An arginine projects from a helix of the target, a VapC family toxin of a type II toxin-antitoxin system from a Chloroflexota bacterium, and the starting nanobody meets it in three ways: by packing, by a hydrogen bond and by a salt bridge. All structures here, and all verdicts on whether a change strengthens, weakens or preserves binding, are computed rather than measured.

Target sequence: MALVVLDASVIIAFRDPADALHARAVTAFRAHVSDAFVLPASVYAEALIGPMRHGPQEVASLEQFIADFAMQIIPLTPDIARHAASLRARTPSLRLPDAFVLATGDSLGVGSVLTGDAAWLKFSPRAVLI

Starting nanobody: DVQLVESGGGLVQPGGSLRLSCAASGDLSGLIYMGWYRQAPGKQRELVATIFKSGIPLYADSVKGRFTISRDNAKNTVYLQMNSLRPEDTAVYYCNARFKIGPLSFYDYWGQGTLVTVSS

Folding the sequences together gives this model.
Amino acid sequence: MALVVLDASVIIAFRDPADALHARAVTAFRAHVSDAFVLPASVYAEALIGPMRHGPQEVASLEQFIADFAMQIIPLTPDIARHAASLRARTPSLRLPDAFVLATGDSLGVGSVLTGDAAWLKFSPRAVLI
Amino acid sequence: DVQLVESGGGLVQPGGSLRLSCAASGDLSGLIYMGWYRQAPGKQRELVATIFKSGIPLYADSVKGRFTISRDNAKNTVYLQMNSLRPEDTAVYYCNARFKIGPLSFYDYWGQGTLVTVSS
């Protein structure tokens, strides 16, 4: 059993059948169903924006999805934030929200960080493009 | 403690159908999902289908459209309806139940396995 961090693009793609990455997100979730999913608090916030715009039923739908996959939400601690700042400082093209996700993965020693953004392959050896 | 009791395996001709059952008993608090894996000779165990506590299913591509997983919550039993069976479906089928026992801690229970043979 490995720890697997999810980027928001993967969650959004899985939950939207019209998303261009939907089929790839489904395959990724299936491949890791017996692993442990980690949801950084920043990704949780990003995933909530759309549902909050659509209303409480969509928020409840996202919460049920998180519960079904037993995802563990990981807070942004000072140690994670300091590490994210270091990653960002060394890498001008790495956006701070993405640095939070990668730093969460580093802090937990995860096996992989799943993303729909190929740019992450340059930023982390843990990054896996779906 | 949790026990999984499987039934329904057997010999069937190509194109035929079988229905597997797995009854779970014991303390089911923390159950995330139940499902089926299979292992053919010389191959690694692979996911066939899983059904989450909410009723949402997830299927391997090789069985999608042919197999259906379902759950009877009153009986704590999951079923795998296997239609249009092919020789490549020949394997030992294992029932699986996964429990969350901590924030990042899980435990898997496994059945004994039931043999499905698809042959002329």

Residues are numbered sequentially along each chain, without an antibody scheme. Each variant is made from the template, the best design so far, and compared with it.

## Histidine at 33

From what the model says, p.Tyr33His likely enhances binding. In CDR1, histidine keeps tyrosine's packing against target Val33 but gives up the hydrogen bond to its backbone. Binder Phe52 also leaves that valine, while framework Tyr37 gains a hydrogen bond to target Ser34. The smaller ring may let the surfaces settle differently. This variant becomes the template.

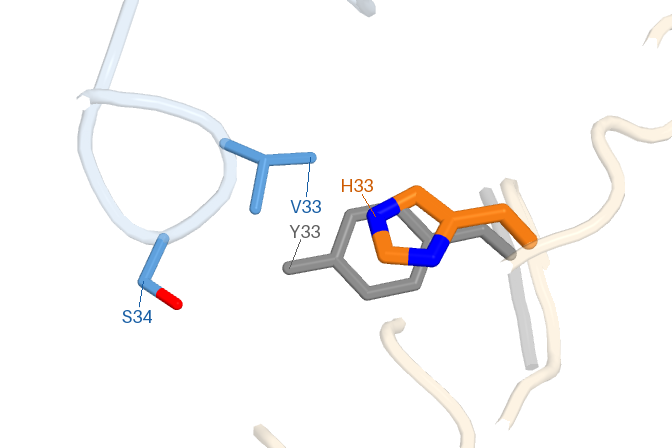
The p.Tyr33His change beside target Val33 and Ser34, with the old side chain gray, the new one orange and target residues blue. Only one of the repeated predictions is pictured each time, with dashes for its possible hydrogen bonds; some don't hold up in repeat predictions, and the text doesn't count them.

## Tryptophan at 58

Within CDR2, p.Leu58Trp is predicted to strongly disfavor binding. Leucine rests on target Arg30, the helical arginine, and tryptophan additionally reaches target Phe14, Phe29 and Phe69. Binder Arg98 gains a hydrogen bond to the target Val33 backbone, but framework Leu47 loses Arg30. Despite touching more, the bulky indole may disturb the fit around the arginine. Leucine stays.

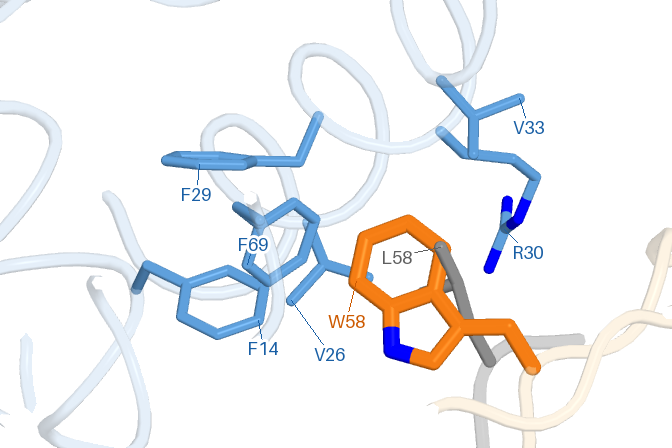
The p.Leu58Trp change among target Phe14, Phe29, Arg30 and Phe69.

## Tyrosine at 98

According to the prediction, p.Arg98Tyr makes the binder far worse at holding the target. This CDR3 arginine lies against target Ser34 and hydrogen-bonds to the loop backbone at Ser34 and Asp35. The variant cannot be placed reliably, so its contacts are unknown, but tyrosine plausibly cannot replace a guanidinium group's several donors. The template stands.

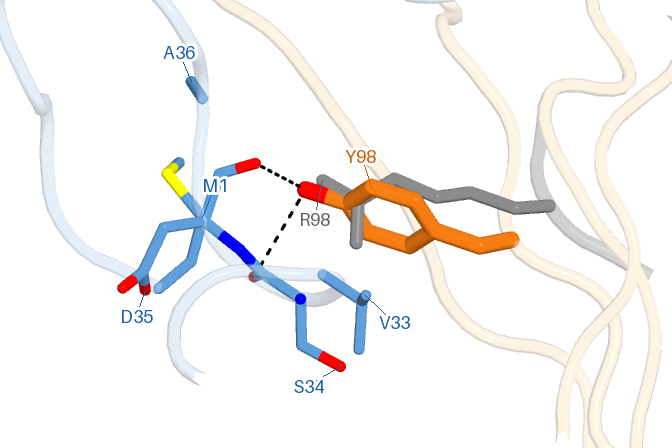
The p.Arg98Tyr change near target Val33, Ser34 and Asp35.

## Arginine at 53

The model suggests that p.Lys53Arg has no appreciable effect on binding. Either side chain at this CDR2 position only grazes target Asp68, and the positive charge is conserved, so the interface sees little difference. Lysine is retained.

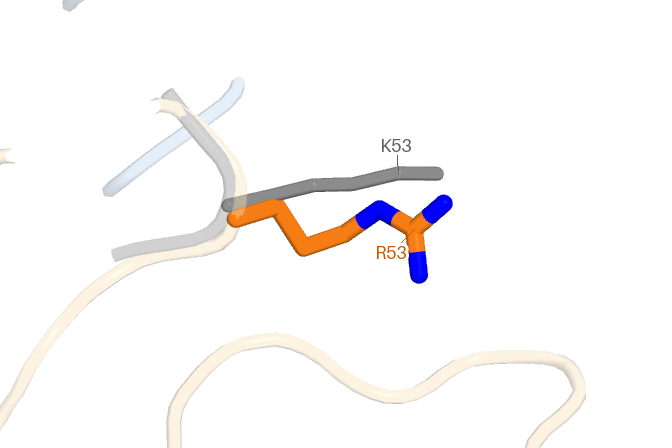
The p.Lys53Arg change, with no target residue close enough to be drawn.

## Isoleucine at 104

Within CDR3, p.Leu104Ile is expected to disfavor binding. Both isomers contact Leu3 and Gln72 on the target's strands. However, binder Lys100 loses its hydrogen bond to Gln72, while binder Arg98 gains one to the target Val33 backbone. Branching nearer the main chain may shift the loop unfavorably. The change is dropped.

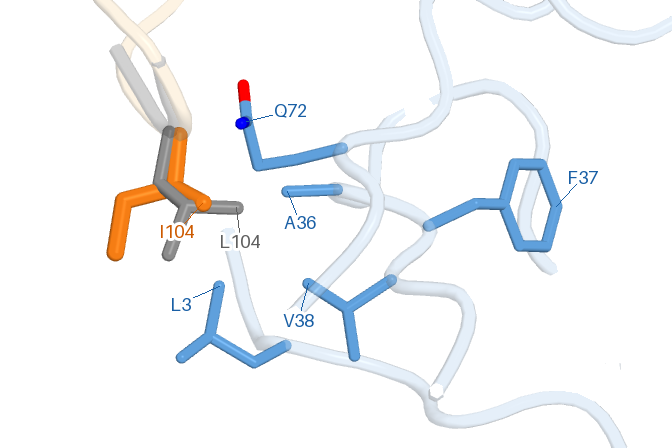
The p.Leu104Ile change beside target Leu3, Val38 and Gln72.

## Histidine at 54

By the prediction, p.Ser54His leaves the binder worse at holding the target. The CDR2 serine touches target Gln64 and hydrogen-bonds to target Asp68, whereas histidine packs against and bonds to both. Binder Phe52 and Ile56 also pick up target Val33 and Phe69, respectively. These added contacts do not explain the decline, though a ring may be costly to fit against the helix. Serine stays.

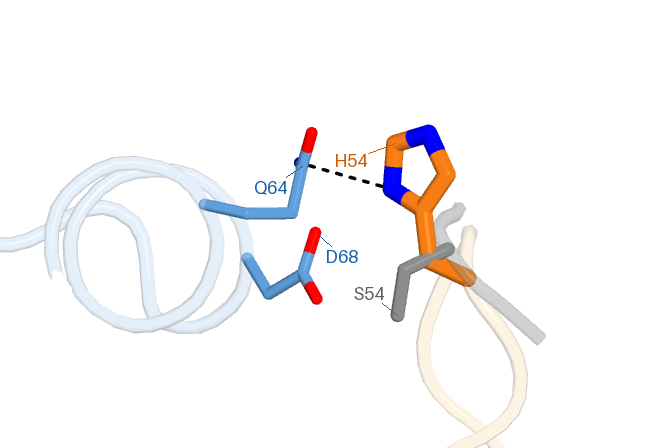
The p.Ser54His change beside target Gln64 and Asp68.

## Asparagine at 59

As modelled, p.Tyr59Asn likely leaves binding much as it is. This CDR2 residue hydrogen-bonds to target Arg30 through its own backbone, which asparagine also does, so the side chain appears to matter little. The template keeps tyrosine.

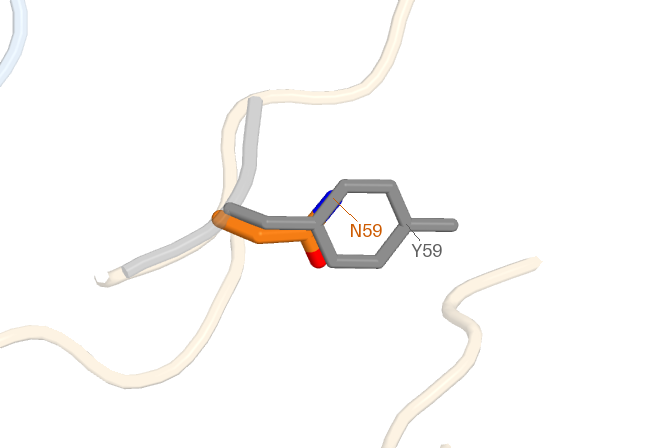
The p.Tyr59Asn change, with no target residue near enough to appear.

## Tryptophan at 52

In CDR2, p.Phe52Trp is computed to disfavor binding sharply. Phenylalanine lies against target Asp68 and Phe69; tryptophan keeps Phe69 but trades Asp68 for target Val33 and Phe37. Binder His33 gains a hydrogen bond to that valine's backbone, and binder Thr50 packs against the same residue.

Meanwhile, binder Ser54 loses target Gln64 and exchanges a hydrogen bond to Asp68 for simple packing, and binder Phe106 loses target Ala70. The larger ring seems to pry apart useful contacts, and it is not kept.

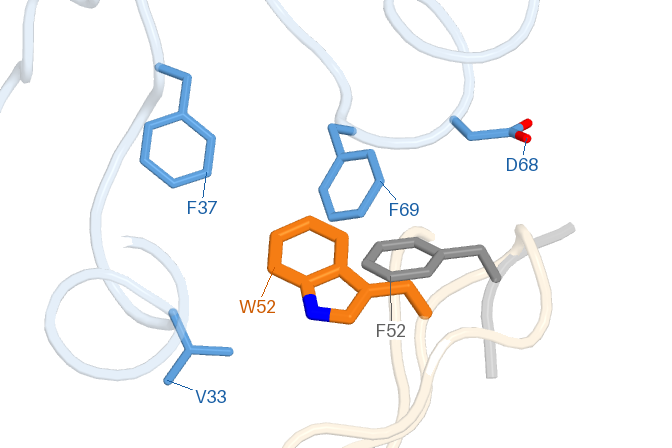
The p.Phe52Trp change among target Val33, Phe37, Asp68 and Phe69.

## Glutamate at 98

The prediction has p.Arg98Glu greatly weakening the binder's hold. No trustworthy arrangement of the complex emerges. Glutamate cannot donate arginine's hydrogen bonds to the backbone of target Ser34 and Asp35, and the aspartate may repel it. Since neutral tyrosine also fares badly, losing arginine's bonds is the likelier shared cause. Arginine remains.

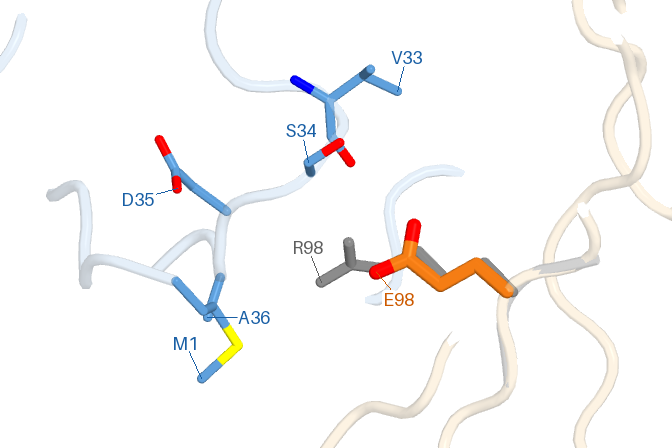
The p.Arg98Glu variant laid onto the template's pose, near target Val33, Ser34 and Asp35.

## Tyrosine at 104

From what the model says, p.Leu104Tyr likely diminishes binding. Tyrosine retains leucine's contacts with target Leu3 and Gln72 and extends to target Val38 and Ile74, but binder Pro103 comes away from Gln72. As with isoleucine, a CDR3 neighbor loses that glutamine, suggesting that leucine's shape helps seat the loop. Leucine is kept.

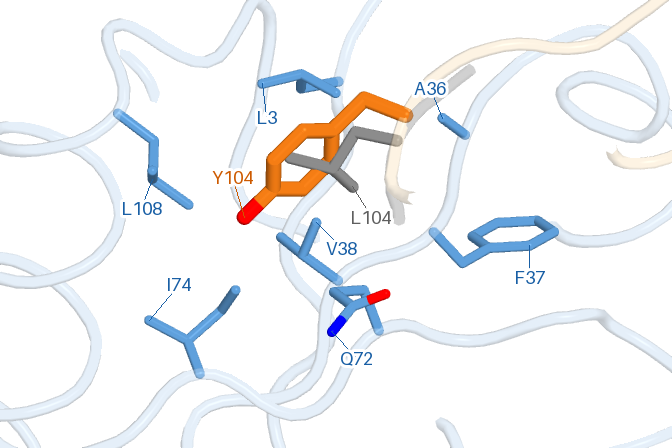
The p.Leu104Tyr change among target Leu3, Val38, Gln72 and Ile74.

## Valine at 32

Within CDR1, p.Ile32Val has a neutral predicted influence on binding. Valine touches target Ala70 just as isoleucine does, so the extra carbon appears dispensable. The template is unchanged.

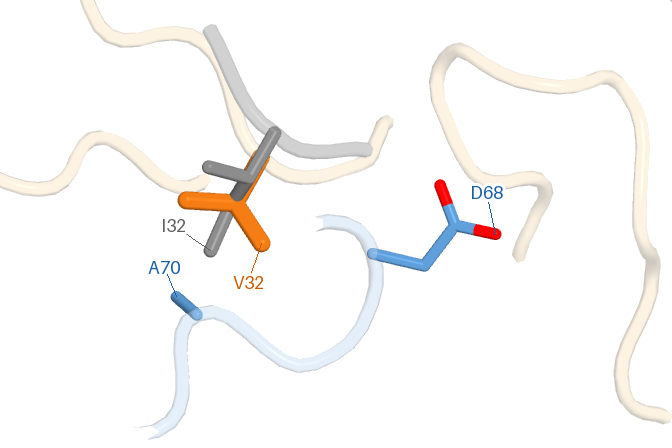
The p.Ile32Val change beside target Asp68 and Ala70.

## Leucine at 56

According to the prediction, p.Ile56Leu makes the binder better at holding the target. Isoleucine at this CDR2 position merely brushes target Asp68, whereas leucine settles against target Phe14 and Phe69. Binder Leu58 also gains Phe69 while releasing target Arg30. Moving the branch point outward probably lets the side chain cover these hydrophobic rings without added bulk. This variant becomes the template.

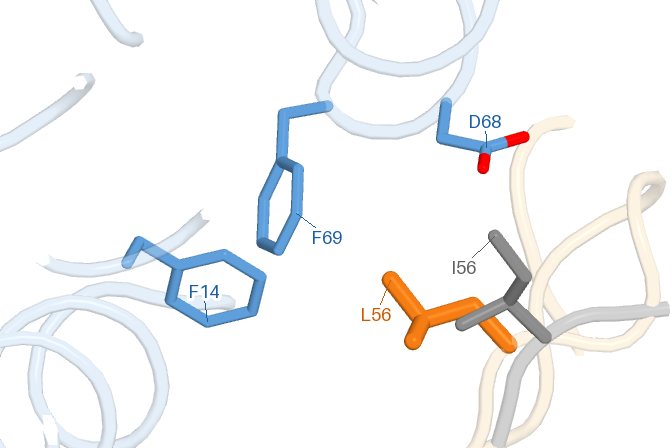
The p.Ile56Leu change beside target Phe14, Asp68 and Phe69.

## Valine at 32, with leucine at 56

On the new template, the model indicates that p.Ile32Val likely has little effect on binding. Contact with target Ala70 again survives. Binder Leu56 loses target Phe14 at no evident cost, hinting that this contact alone does not account for leucine's advantage. Isoleucine stays at 32.

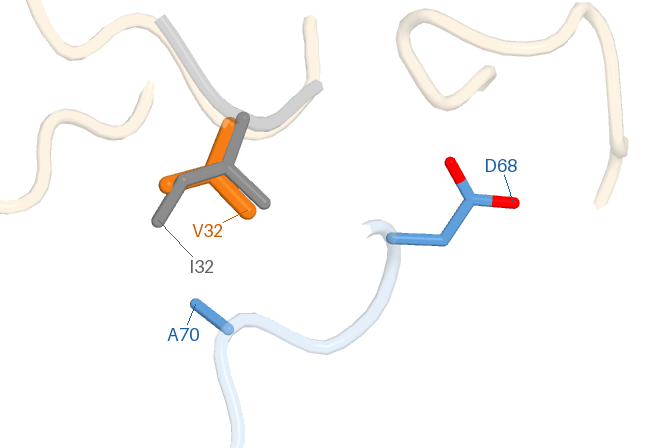
The p.Ile32Val change in the Leu56 template, beside target Asp68 and Ala70.

## Lysine at 106

In CDR3, p.Phe106Lys is predicted to weigh heavily against binding. Phenylalanine spans target Met1, Ala36 and Ala70, while lysine retains only Met1. Hydrogen bonds from the binder's Ser54 backbone to target Asp68, and from binder Lys100 to target Gln72, also disappear. A flexible, charged chain is presumably a poor cover for this nonpolar patch. Phenylalanine remains.

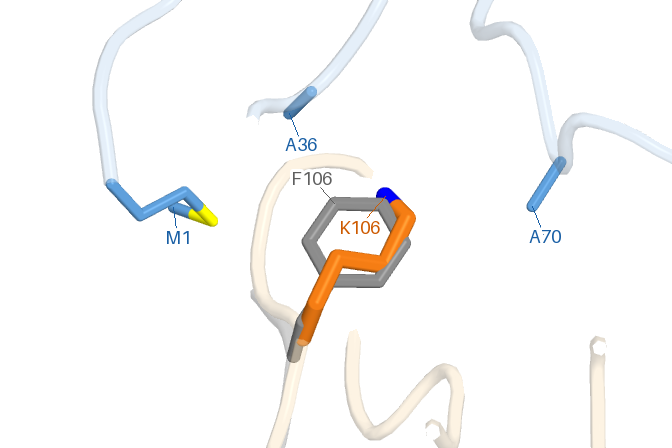
The p.Phe106Lys change among target Met1, Ala36 and Ala70.

## Isoleucine at 103

As computed, p.Pro103Ile makes the binder no better or worse at holding the target. Either CDR3 residue leans on target Gln72, so proline's rigidity seems unnecessary. Binder Lys64 comes near the like-charged target Arg30, without an evident net penalty. The change is not adopted.

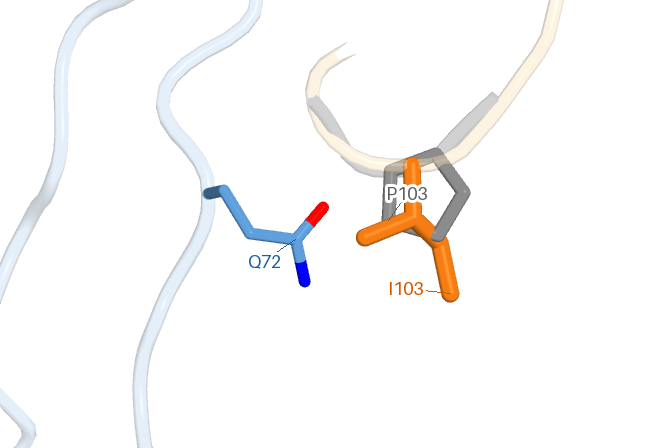
The p.Pro103Ile change beside target Gln72.

## The design and its site

The best design overall carries p.Tyr33His/p.Ile56Leu. Its interface is modelled with confidence, and its predicted binding is far better than that of the starting nanobody.

Final sequence: DVQLVESGGGLVQPGGSLRLSCAASGDLSGLIHMGWYRQAPGKQRELVATIFKSGLPLYADSVKGRFTISRDNAKNTVYLQMNSLRPEDTAVYYCNARFKIGPLSFYDYWGQGTLVTVSS

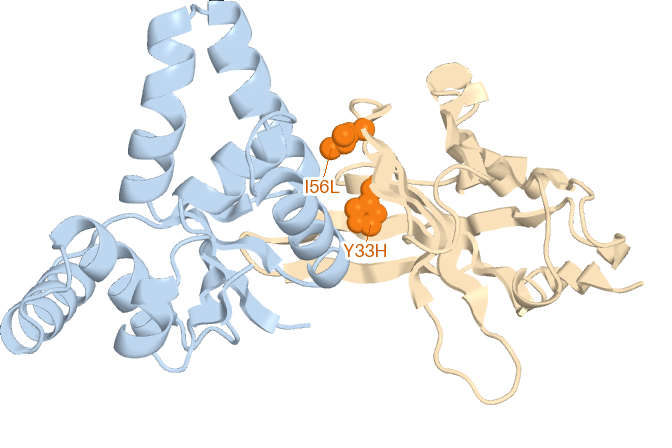
The whole final complex, with the target pale blue, the binder pale orange and the side chains of p.Tyr33His/p.Ile56Leu as orange spheres.

The predictions favor a binder that covers this target's nonpolar patches with closely fitting side chains: leucines at 56 and 58 over target Phe14 and Phe69, phenylalanine at 52 against target Asp68 and Phe69, leucine at 104 on target Leu3 and Gln72, and phenylalanine at 106 across target Met1, Ala36 and Ala70. Among polar residues, they favor arginine at 98 for the backbone of target Ser34 and Asp35, a small serine at 54 for target Asp68, and histidine over tyrosine at 33. Binder Asp61 pairs with target Arg30, and binder Tyr37 and Lys100 bond to target Ser34 and Gln72, although no variant tests these three directly.

Binder positions 32, 53, 59 and 103 tolerate the changes tried. The predictions discourage replacing Arg98, putting lysine at 106, reshaping Leu104, or enlarging residues 52, 54 and 58, even when the larger side chain touches more of the target.